Recognition of apolipoprotein(a)-like protein 2 by an antibody Fv

This site on human putative apolipoprotein(a)-like protein 2 posed a problem of mixed chemistry. Its strands presented aromatic rings, while its loops carried acidic, basic and neutral polar groups. A binder had to cover the rings while compensating the polar groups for the water it displaced. All structures and binding outcomes here were computed, and none was measured.

Target sequence: GPSVQECYHSNGQSYRGTYFTTVTGRTCQAWSSMTPHQHSRTPEKYPNDGLISNYCRNPDCSAGPWCYTTDPNVRWEYCNLTRCSDDEGTVFVPLTVIPVPSLEDSFIQVA

Starting Fv: VH: EVTLKESGPALVKPTQTLTLTCTFSGFSPSTPPIEDGWIRQPPGKALEWLANIGQSGGKYYNPSLKNRLTISKDTSKNQVVLTMTNMDPVDTATYYCARDNDDSVDVWGQGTMVTVSS VL: DIQMTQSPSSLSASVGDRVTITCLASEDIGKLLAWYQQKPGKAPKLLIYAASKLESGVPSRFSGSGSGTDYTLTISSLQPEDFATYYCQQLHSWPETFGGGTKVEIK

Co-folded model of the target and the binder:
Amino acid sequence: GPSVQECYHSNGQSYRGTYFTTVTGRTCQAWSSMTPHQHSRTPEKYPNDGLISNYCRNPDCSAGPWCYTTDPNVRWEYCNLTRCSDDEGTVFVPLTVIPVPSLEDSFIQVA
Amino acid sequence: EVTLKESGPALVKPTQTLTLTCTFSGFSPSTPPIEDGWIRQPPGKALEWLANIGQSGGKYYNPSLKNRLTISKDTSKNQVVLTMTNMDPVDTATYYCARDNDDSVDVWGQGTMVTVSS
Amino acid sequence: DIQMTQSPSSLSASVGDRVTITCLASEDIGKLLAWYQQKPGKAPKLLIYAASKLESGVPSRFSGSGSGTDYTLTISSLQPEDFATYYCQQLHSWPETFGGGTKVEIK
């Protein structure tokens, strides 16, 4: 069955826990649902991204696990989860917010 | 605002491999469901989706192109690269790079015309 | 693959006319449909997403409707700058297929 994972590794692409609450306390919309938000991130279209129930996931390589919210006025939010390791000093920058300039050590990327 | 610019050859001979690079620049609003990809349009004809690559590296290809396509991404260079093998004159088209979100293609490059002829 | 049948393939209309363009999907696409405008020599421009939602900066004379397999783009009062080709696209399933286009010519 599903396990409860209190934290996520790296940027959360591999997170498969059952947390479903956003940083502002909103409940996640189910990935298979189009209400209140219509979207194409469905289990049918993206079968390998763990898009089960309304659990927080990172199917697009964002800075952390996120979800569409059940609040019709707030399309999506990051989930209220933290990284598992204090030793990972990787800076997460969402690709949709800040362009990533060419970096000299570009082989170490959180995707 | 993000902009997309295609680069690559304007002329390719039949059987050669086409390599196109899309370079992203600028700032876009925050939206987690982003994929980058390629769409082509033969002169006077309809748009045809070719391939997408997700931010997590998932790759999606138009099956009609029979494994002729490879898409890759270098986020450190803000680039997405398409290769298409065994080019034929019917592949003559304008090639667009595109940013695909979870309900539309909301950002398009200006397009680059690729002519395939001897 | 989901086939998108767009009709008509072309039309002529006068400034001020109401113009209706339809797309018929071969399967239910759950309103995951976008409409684009393309002028000669230019890249397509997004008009409508999620079947009915107007993209920022697009004039309100454009509207979209539909559900299931049947979708419509309407221009309520055609303007000279609306001379273009219009495409629908489904985003429900891979491959993300486009309609064949509708060329709108102004008389």
């Amino acid at each position: 069955g599903p396990s409860v994972q209190e934290c996520y590794h790296s940027n959360g692409q591999s997170y498969r826990g059952t947390y479903f609450t956003t940083v502002t306390g909103r409940t996640c919309q189910a990935w298979s649902s189009m209400t209140p938000h219509q979207h194409s991130r469905t289990p049918e279209k993206y079968p390998n991204d763990g898009l089960i129930s309304n659990y927080c996931r990172n199917p697009d390589c964002s800075a952390g696990p996120w979800c569409y919210t059940t609040d019709p006025n707030v399309r999506w939010e990051y989930c209220n989860l933290t990284r598992c390791s204090d030793d990972e000093g990787t800076v997460f920058v969402p690709l949709t917010v800040i362009p990533v300039p060419s970096l000299e050590d570009s082989f170490i990327q959180v995707a | 605002e993000v902009t997309l610019k295609e680069s690559g050859p304007a002329l390719v001979k039949p059987t050669q491999t086409l390599t196109l690079t899309c370079t992203f620049s600028g700032f876009s609003p925050s939206t987690p469901p982003i994929e980058d990809g390629w769409i082509r349009q033969p002169p006077g004809k309809a748009l045809e989706w070719l391939a997408n690559i997700g931010q997590s590296g998932g790759k999606y290809y138009n099956p009609s192109l029979k494994n002729r396509l490879t898409i890759s991404k270098d986020t450190s260079k803000n680039q997405v690269v398409l290769t298409m093998t065994n080019m034929d004159p019917v592949d003559t088209a304008t090639y667009y790079c595109a940013r695909d979100n979870d309900d539309s293609v909301d950002v398009w490059g200006q397009g680059t015309m690729v002519t395939v002829s001897s | 693959d989901i086939q998108m049948t767009q009709s008509p393939s072309s039309l002529s209309a006068s400034v001020g006319d109401r113009v209706t363009i339809t797309c018929l999907a071969s399967e239910d696409i759950g309103k995951l449909l976008a409409w684009y405008q393309q002028k000669p020599g230019k890249a397509p421009k997004l008009l409508i997403y999620a079947a009915s939602k107007l993209e920022s900066g697009v004039p309100s004379r454009f509207s979209g409707s539909g559900s299931g397999t049947d979708y419509t783009l309407t221009i309520s009062s055609l303007q000279p700058e609306d001379f273009a080709t219009y495409y629908c696209q489904q985003l429900h399933s891979w491959p993300e297929t486009f309609g064949g286009g509708t060329k709108v010519e102004i008389k």

Numbering runs sequentially along each chain. Binder residues are marked VH or VL, and unmarked residues belong to the target. At the start, VH P32 lay against W66 and W76, and VH Y60 and VL W94 against Y46. Salt bridges joined VH E35 to R41, VL E96 to K45, and both VH D102 and VH D103 to R75.

The first trial, VH D102S, replaced an aspartate that paired with R75, touched H39 and hydrogen-bonded to S40 and Y68. This form was predicted to grip the target about as tightly as the start, which remained the running best. Serine kept a backbone hydrogen bond to S40 and added a bond to R41 in a shifted pose, perhaps offsetting the lost salt bridge.

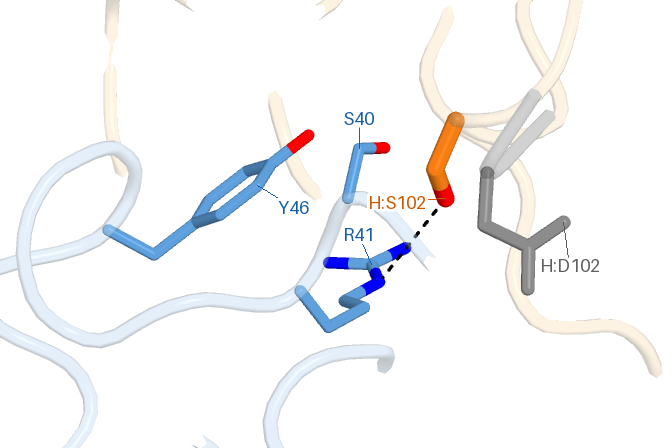
VH D102S is shown near S40, R41 and Y46, with the old binder laid onto the new pose, the old side chain gray, the new one orange and target residues blue. Only one of the repeated predictions is pictured each time, with dashes for its possible hydrogen bonds; some don't hold up in repeat predictions, and the text doesn't count them.

VL K31L replaced a lysine resting against Q38. The variant's predicted binding paralleled the running best, and it was set aside. Leucine met Q38 too, suggesting that this contact needed no charge.

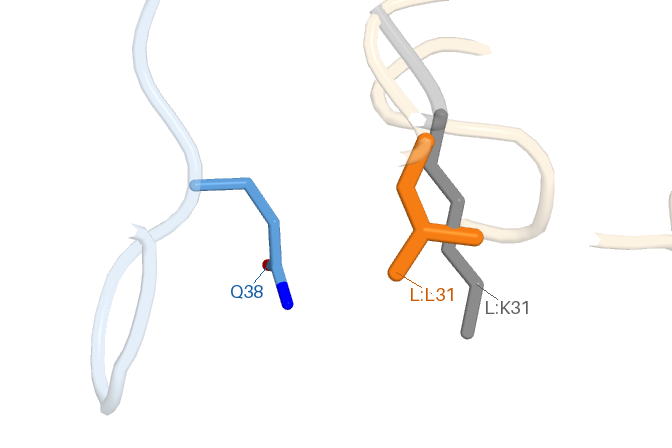
VL K31L is shown with Q38.

The next trial combined VH S56G, VH D103L and VL G30K. The serine had touched Q13 and hydrogen-bonded to the P59 backbone, the aspartate had paired with R75, and the glycine had grazed Q38. Once these changes were made, the binder was expected to grip far more tightly, and it became the running best. VH G56 formed a backbone-to-backbone hydrogen bond with D60, VH L103 lay against Q38 and H39, and VL K30 found no lasting partner. The shifted pose also parted VL K53 from the like charge of R75. Glycine's flexibility, leucine's nonpolar surface and reduced repulsion may all have helped, but no single change could be credited.

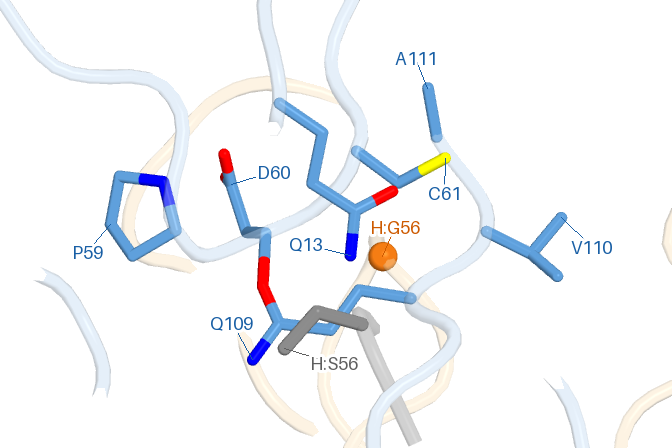
VH S56G is shown with nearby residues including Q13, P59, D60 and C61.

VL A50L enlarged an alanine that only brushed Q38. The change was predicted to leave a poorer binder and was dropped. Leucine made fuller contact with Q38, but the pose moved, and hydrogen bonds from VH E35 to Y46 and between the VH D102 and S40 backbones were among the losses. The added bulk probably disturbed the wider fit.

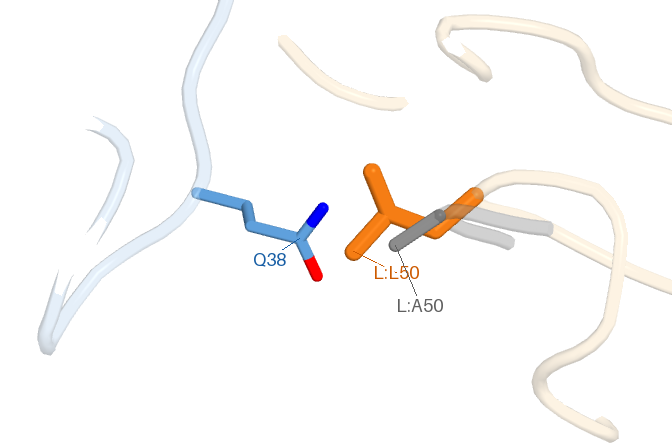
VL A50L is shown with Q38.

VL W94Y replaced a tryptophan that covered K45 and Y46 and hydrogen-bonded to the K45 backbone. With this change, the modelled hold loosened, so tryptophan stayed. Tyrosine touched both residues but bonded to Y46 instead. The indole's broader face and the placement of its NH apparently suited this loop better.

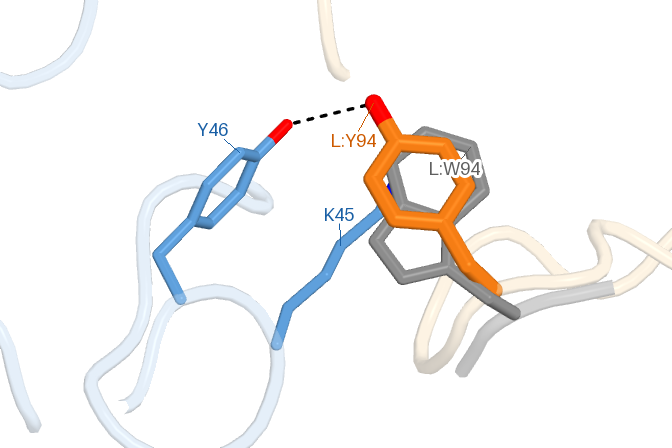
VL W94Y is shown with K45 and Y46.

VL K53N shortened a lysine that now hydrogen-bonded to Q38. Grafting it onto the running best left the predicted grip about the same, and it was not kept. Asparagine scarcely reached Q38, so the bond was probably worth little or was offset by new packing elsewhere.

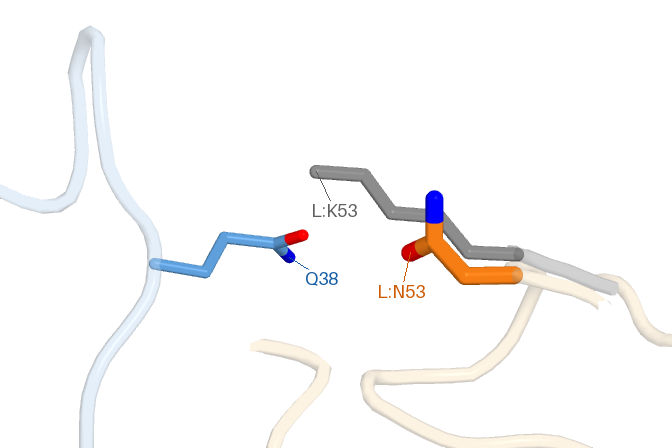
VL K53N is shown with Q38.

VH P33A removed a proline ring that lay against Y68. The alanine form was predicted to grip more tightly and became the running best. Its backbone hydrogen-bonded to D60, and VL L32 gained contact with M34. Proline lacks an amide hydrogen, so providing a donor near the acidic D60 was a plausible source of the gain.

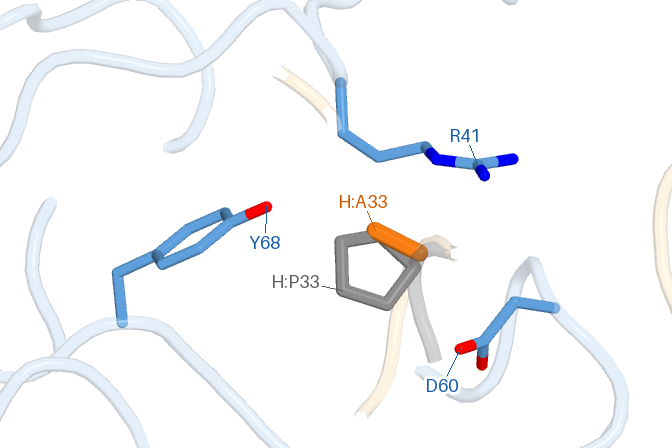
VH P33A is shown with R41, D60 and Y68, the old binder laid onto the new pose.

VL K53Q altered a lysine that by then only skimmed Q38. Computed binding matched the running best, and lysine was retained. Glutamine made no steady contact, again suggesting a peripheral position.

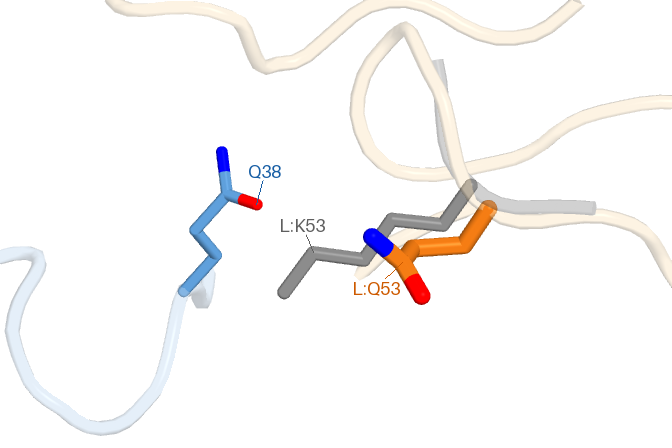
VL K53Q is shown with Q38.

VL L91Y replaced a leucine whose backbone hydrogen-bonded to K45. Once it was made, the binder was expected to grip more loosely, and the change was discarded. Tyrosine kept that bond and reached S40, but VH D102 and VL L32 lost contact with H39, as did VH L103 with Q38. The ring may have nudged this loop away from its other partners.

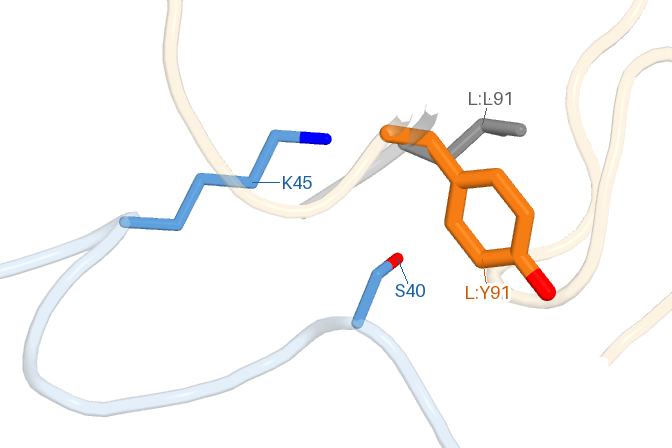
VL L91Y is shown with S40 and K45.

VH S30V changed a serine at the fringe of W76. Against the running best, it was predicted to leave binding essentially unchanged and was not adopted. Valine also just grazed the ring, probably burying too little surface to matter.

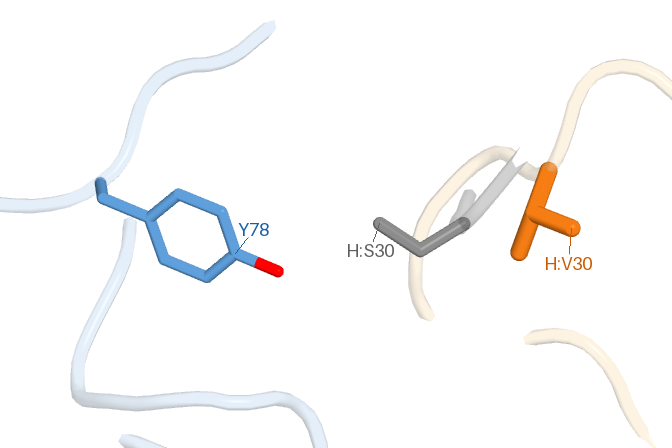
VH S30V is shown with Y78.

VL L91Q put a polar side chain on the backbone that bonded to K45. With it, the computed hold was about the same, and leucine stayed. The backbone bond persisted, as it had with tyrosine, suggesting that side-chain shape mattered more here than polarity.

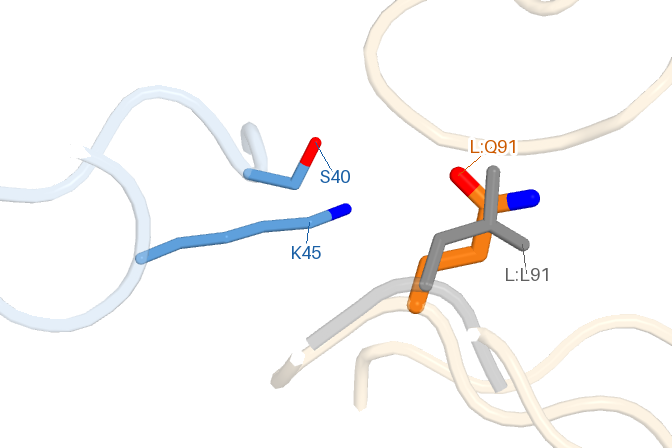
VL L91Q is shown with S40 and K45.

VH T31Y replaced a threonine in faint contact with W76. Adding it left the predicted grip much as it was, and the running best stood. Tyrosine only brushed D60 and W76, apparently finding no useful stacking.

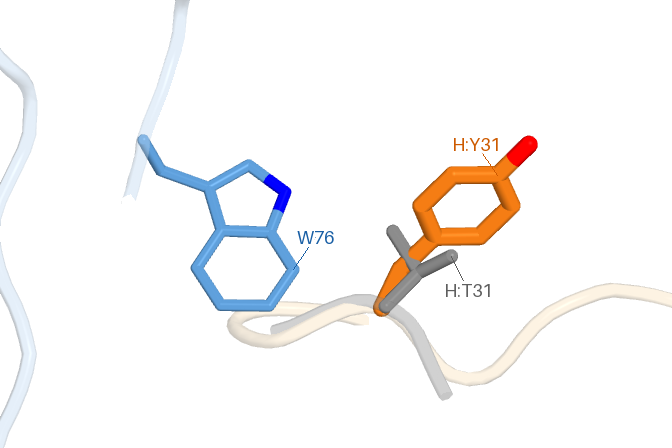
VH T31Y is shown with W76.

VH P32V, VH A33P and VL L32V came together. The proline had covered W66 and W76, the alanine backbone had bonded to D60, and the leucine had touched M34, H39 and S40. The variant's predicted binding fell short of the running best, and it was rejected. VH V32 still met both tryptophans, but VH P33 touched R41 and D60 without the hydrogen bond, and VL V32 hardly reached the leucine's partners. Either loss could have contributed.

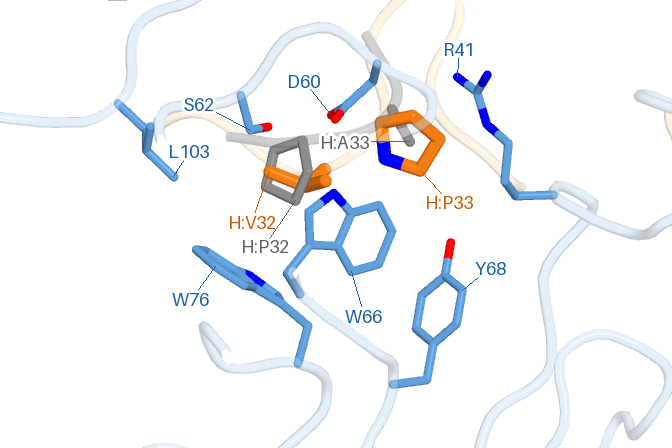
VH P32V and VH A33P are shown near R41, D60, W66 and W76, the old binder laid onto the new pose.

Another trial joined VH K59Y, VL L91Q and VL E96M. The lysine had no stable partner, while the leucine backbone and the glutamate's charge both engaged K45. Once these changes were made, the binder was expected to grip more loosely, and none was kept. VH Y59 remained unengaged, VL Q91 added a hydrogen bond to K45, and VL M96 only grazed it. Since VL L91Q alone had been neutral, the lost salt bridge was the likeliest cause, though it was not tested separately.

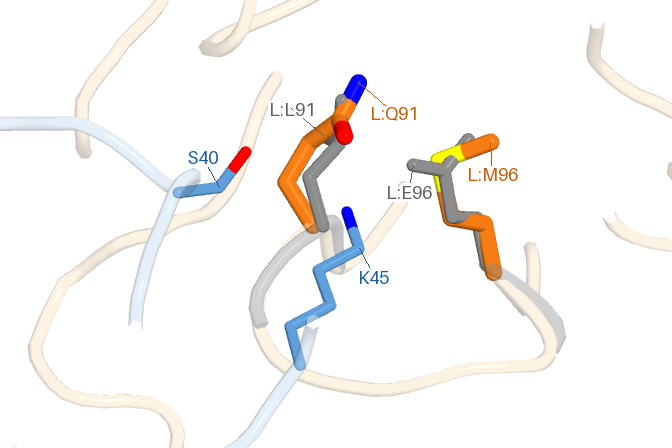
VL L91Q and VL E96M are shown with S40 and K45.

VH P32V and VH A33P were then combined with VH Q55R. The first two again altered the partners of W66, W76 and D60, and the third replaced a glutamine lightly touching D60 and C61. The set was predicted to leave binding about level with the running best and was not carried forward. Valine kept the tryptophan contacts and proline again forfeited the backbone bond, while arginine formed a salt bridge with D60 and hydrogen bonds to its backbone and to S62. A gain and a loss may have cancelled.

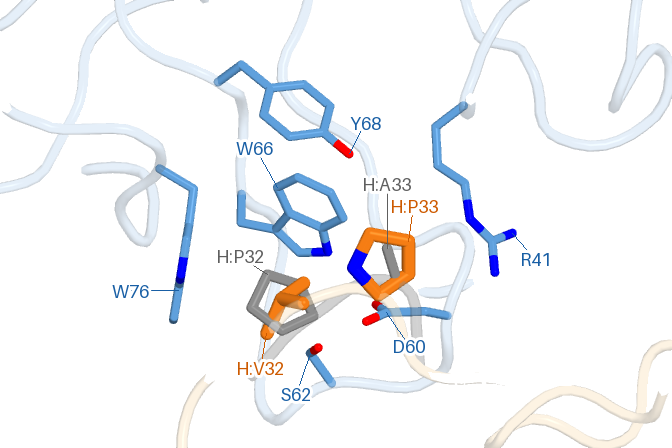
VH P32V and VH A33P are shown near R41, D60, W66 and W76.

VH Q55R was also tried alone, replacing the same glutamine at the edge of D60 and C61. With it, the modelled hold tightened, and the change was kept. Arginine paired with D60, lay against C61 and hydrogen-bonded to S62. Its reach and positive charge probably suited this acidic loop, and the comparison implied that the two accompanying changes had masked its benefit.

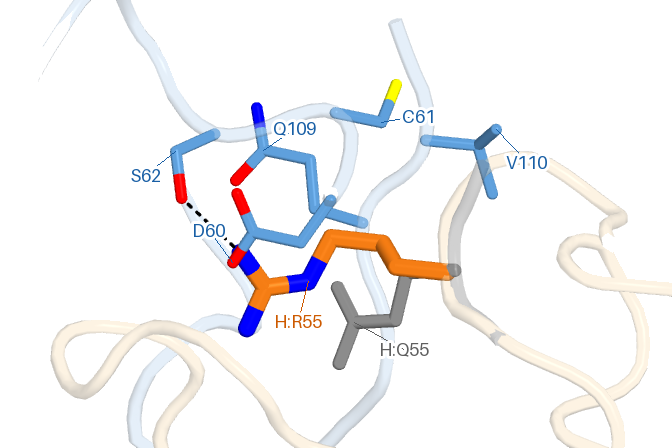
VH Q55R is shown near D60, C61 and S62, the old binder laid onto the new pose.

The best design overall carried VH P33A, VH Q55R, VH S56G, VH D103L and VL G30K. It was predicted to bind far better than the start, and its interface was modelled with confidence.

Final Fv: VH: EVTLKESGPALVKPTQTLTLTCTFSGFSPSTPAIEDGWIRQPPGKALEWLANIGRGGGKYYNPSLKNRLTISKDTSKNQVVLTMTNMDPVDTATYYCARDNDLSVDVWGQGTMVTVSS VL: DIQMTQSPSSLSASVGDRVTITCLASEDIKKLLAWYQQKPGKAPKLLIYAASKLESGVPSRFSGSGSGTDYTLTISSLQPEDFATYYCQQLHSWPETFGGGTKVEIK

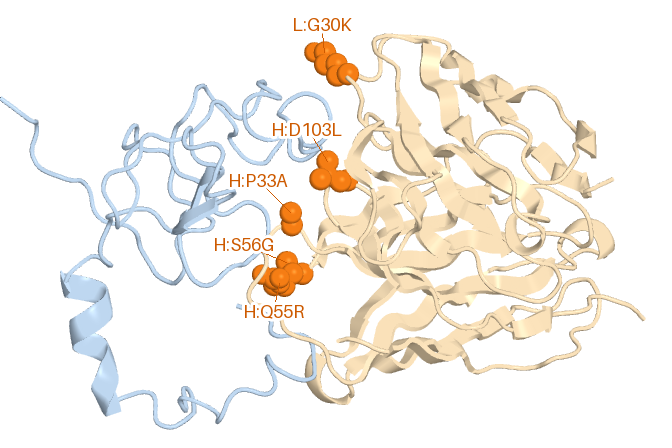
The whole final complex is shown with the target pale blue, the binder pale orange and side chains that differ from the start as orange spheres.

At the loop around D60, the predictions favored a long, positive side chain at VH 55 and a free backbone NH at VH 33, with alanine preferred to proline. Glycine at VH 56 and leucine at VH 103 were favored only as part of a group with VL K30. Around K45 and Y46, they favored tryptophan at VL 94 and, less certainly, an acid at VL 96. The best design also retained VH E35 against R41, VH Y60 against Y46, VH P32 over the two tryptophans and VL L32 against M34, H39 and S40, though none of these was tested alone. VH D102 was well connected but could give way to serine, and the changes tried at VH 30, VH 31, VL 31 and VL 53 made little difference. The predictions disfavored leucine at VL 50 and tyrosine at VL 91, where added bulk gained a local contact while established ones were lost elsewhere.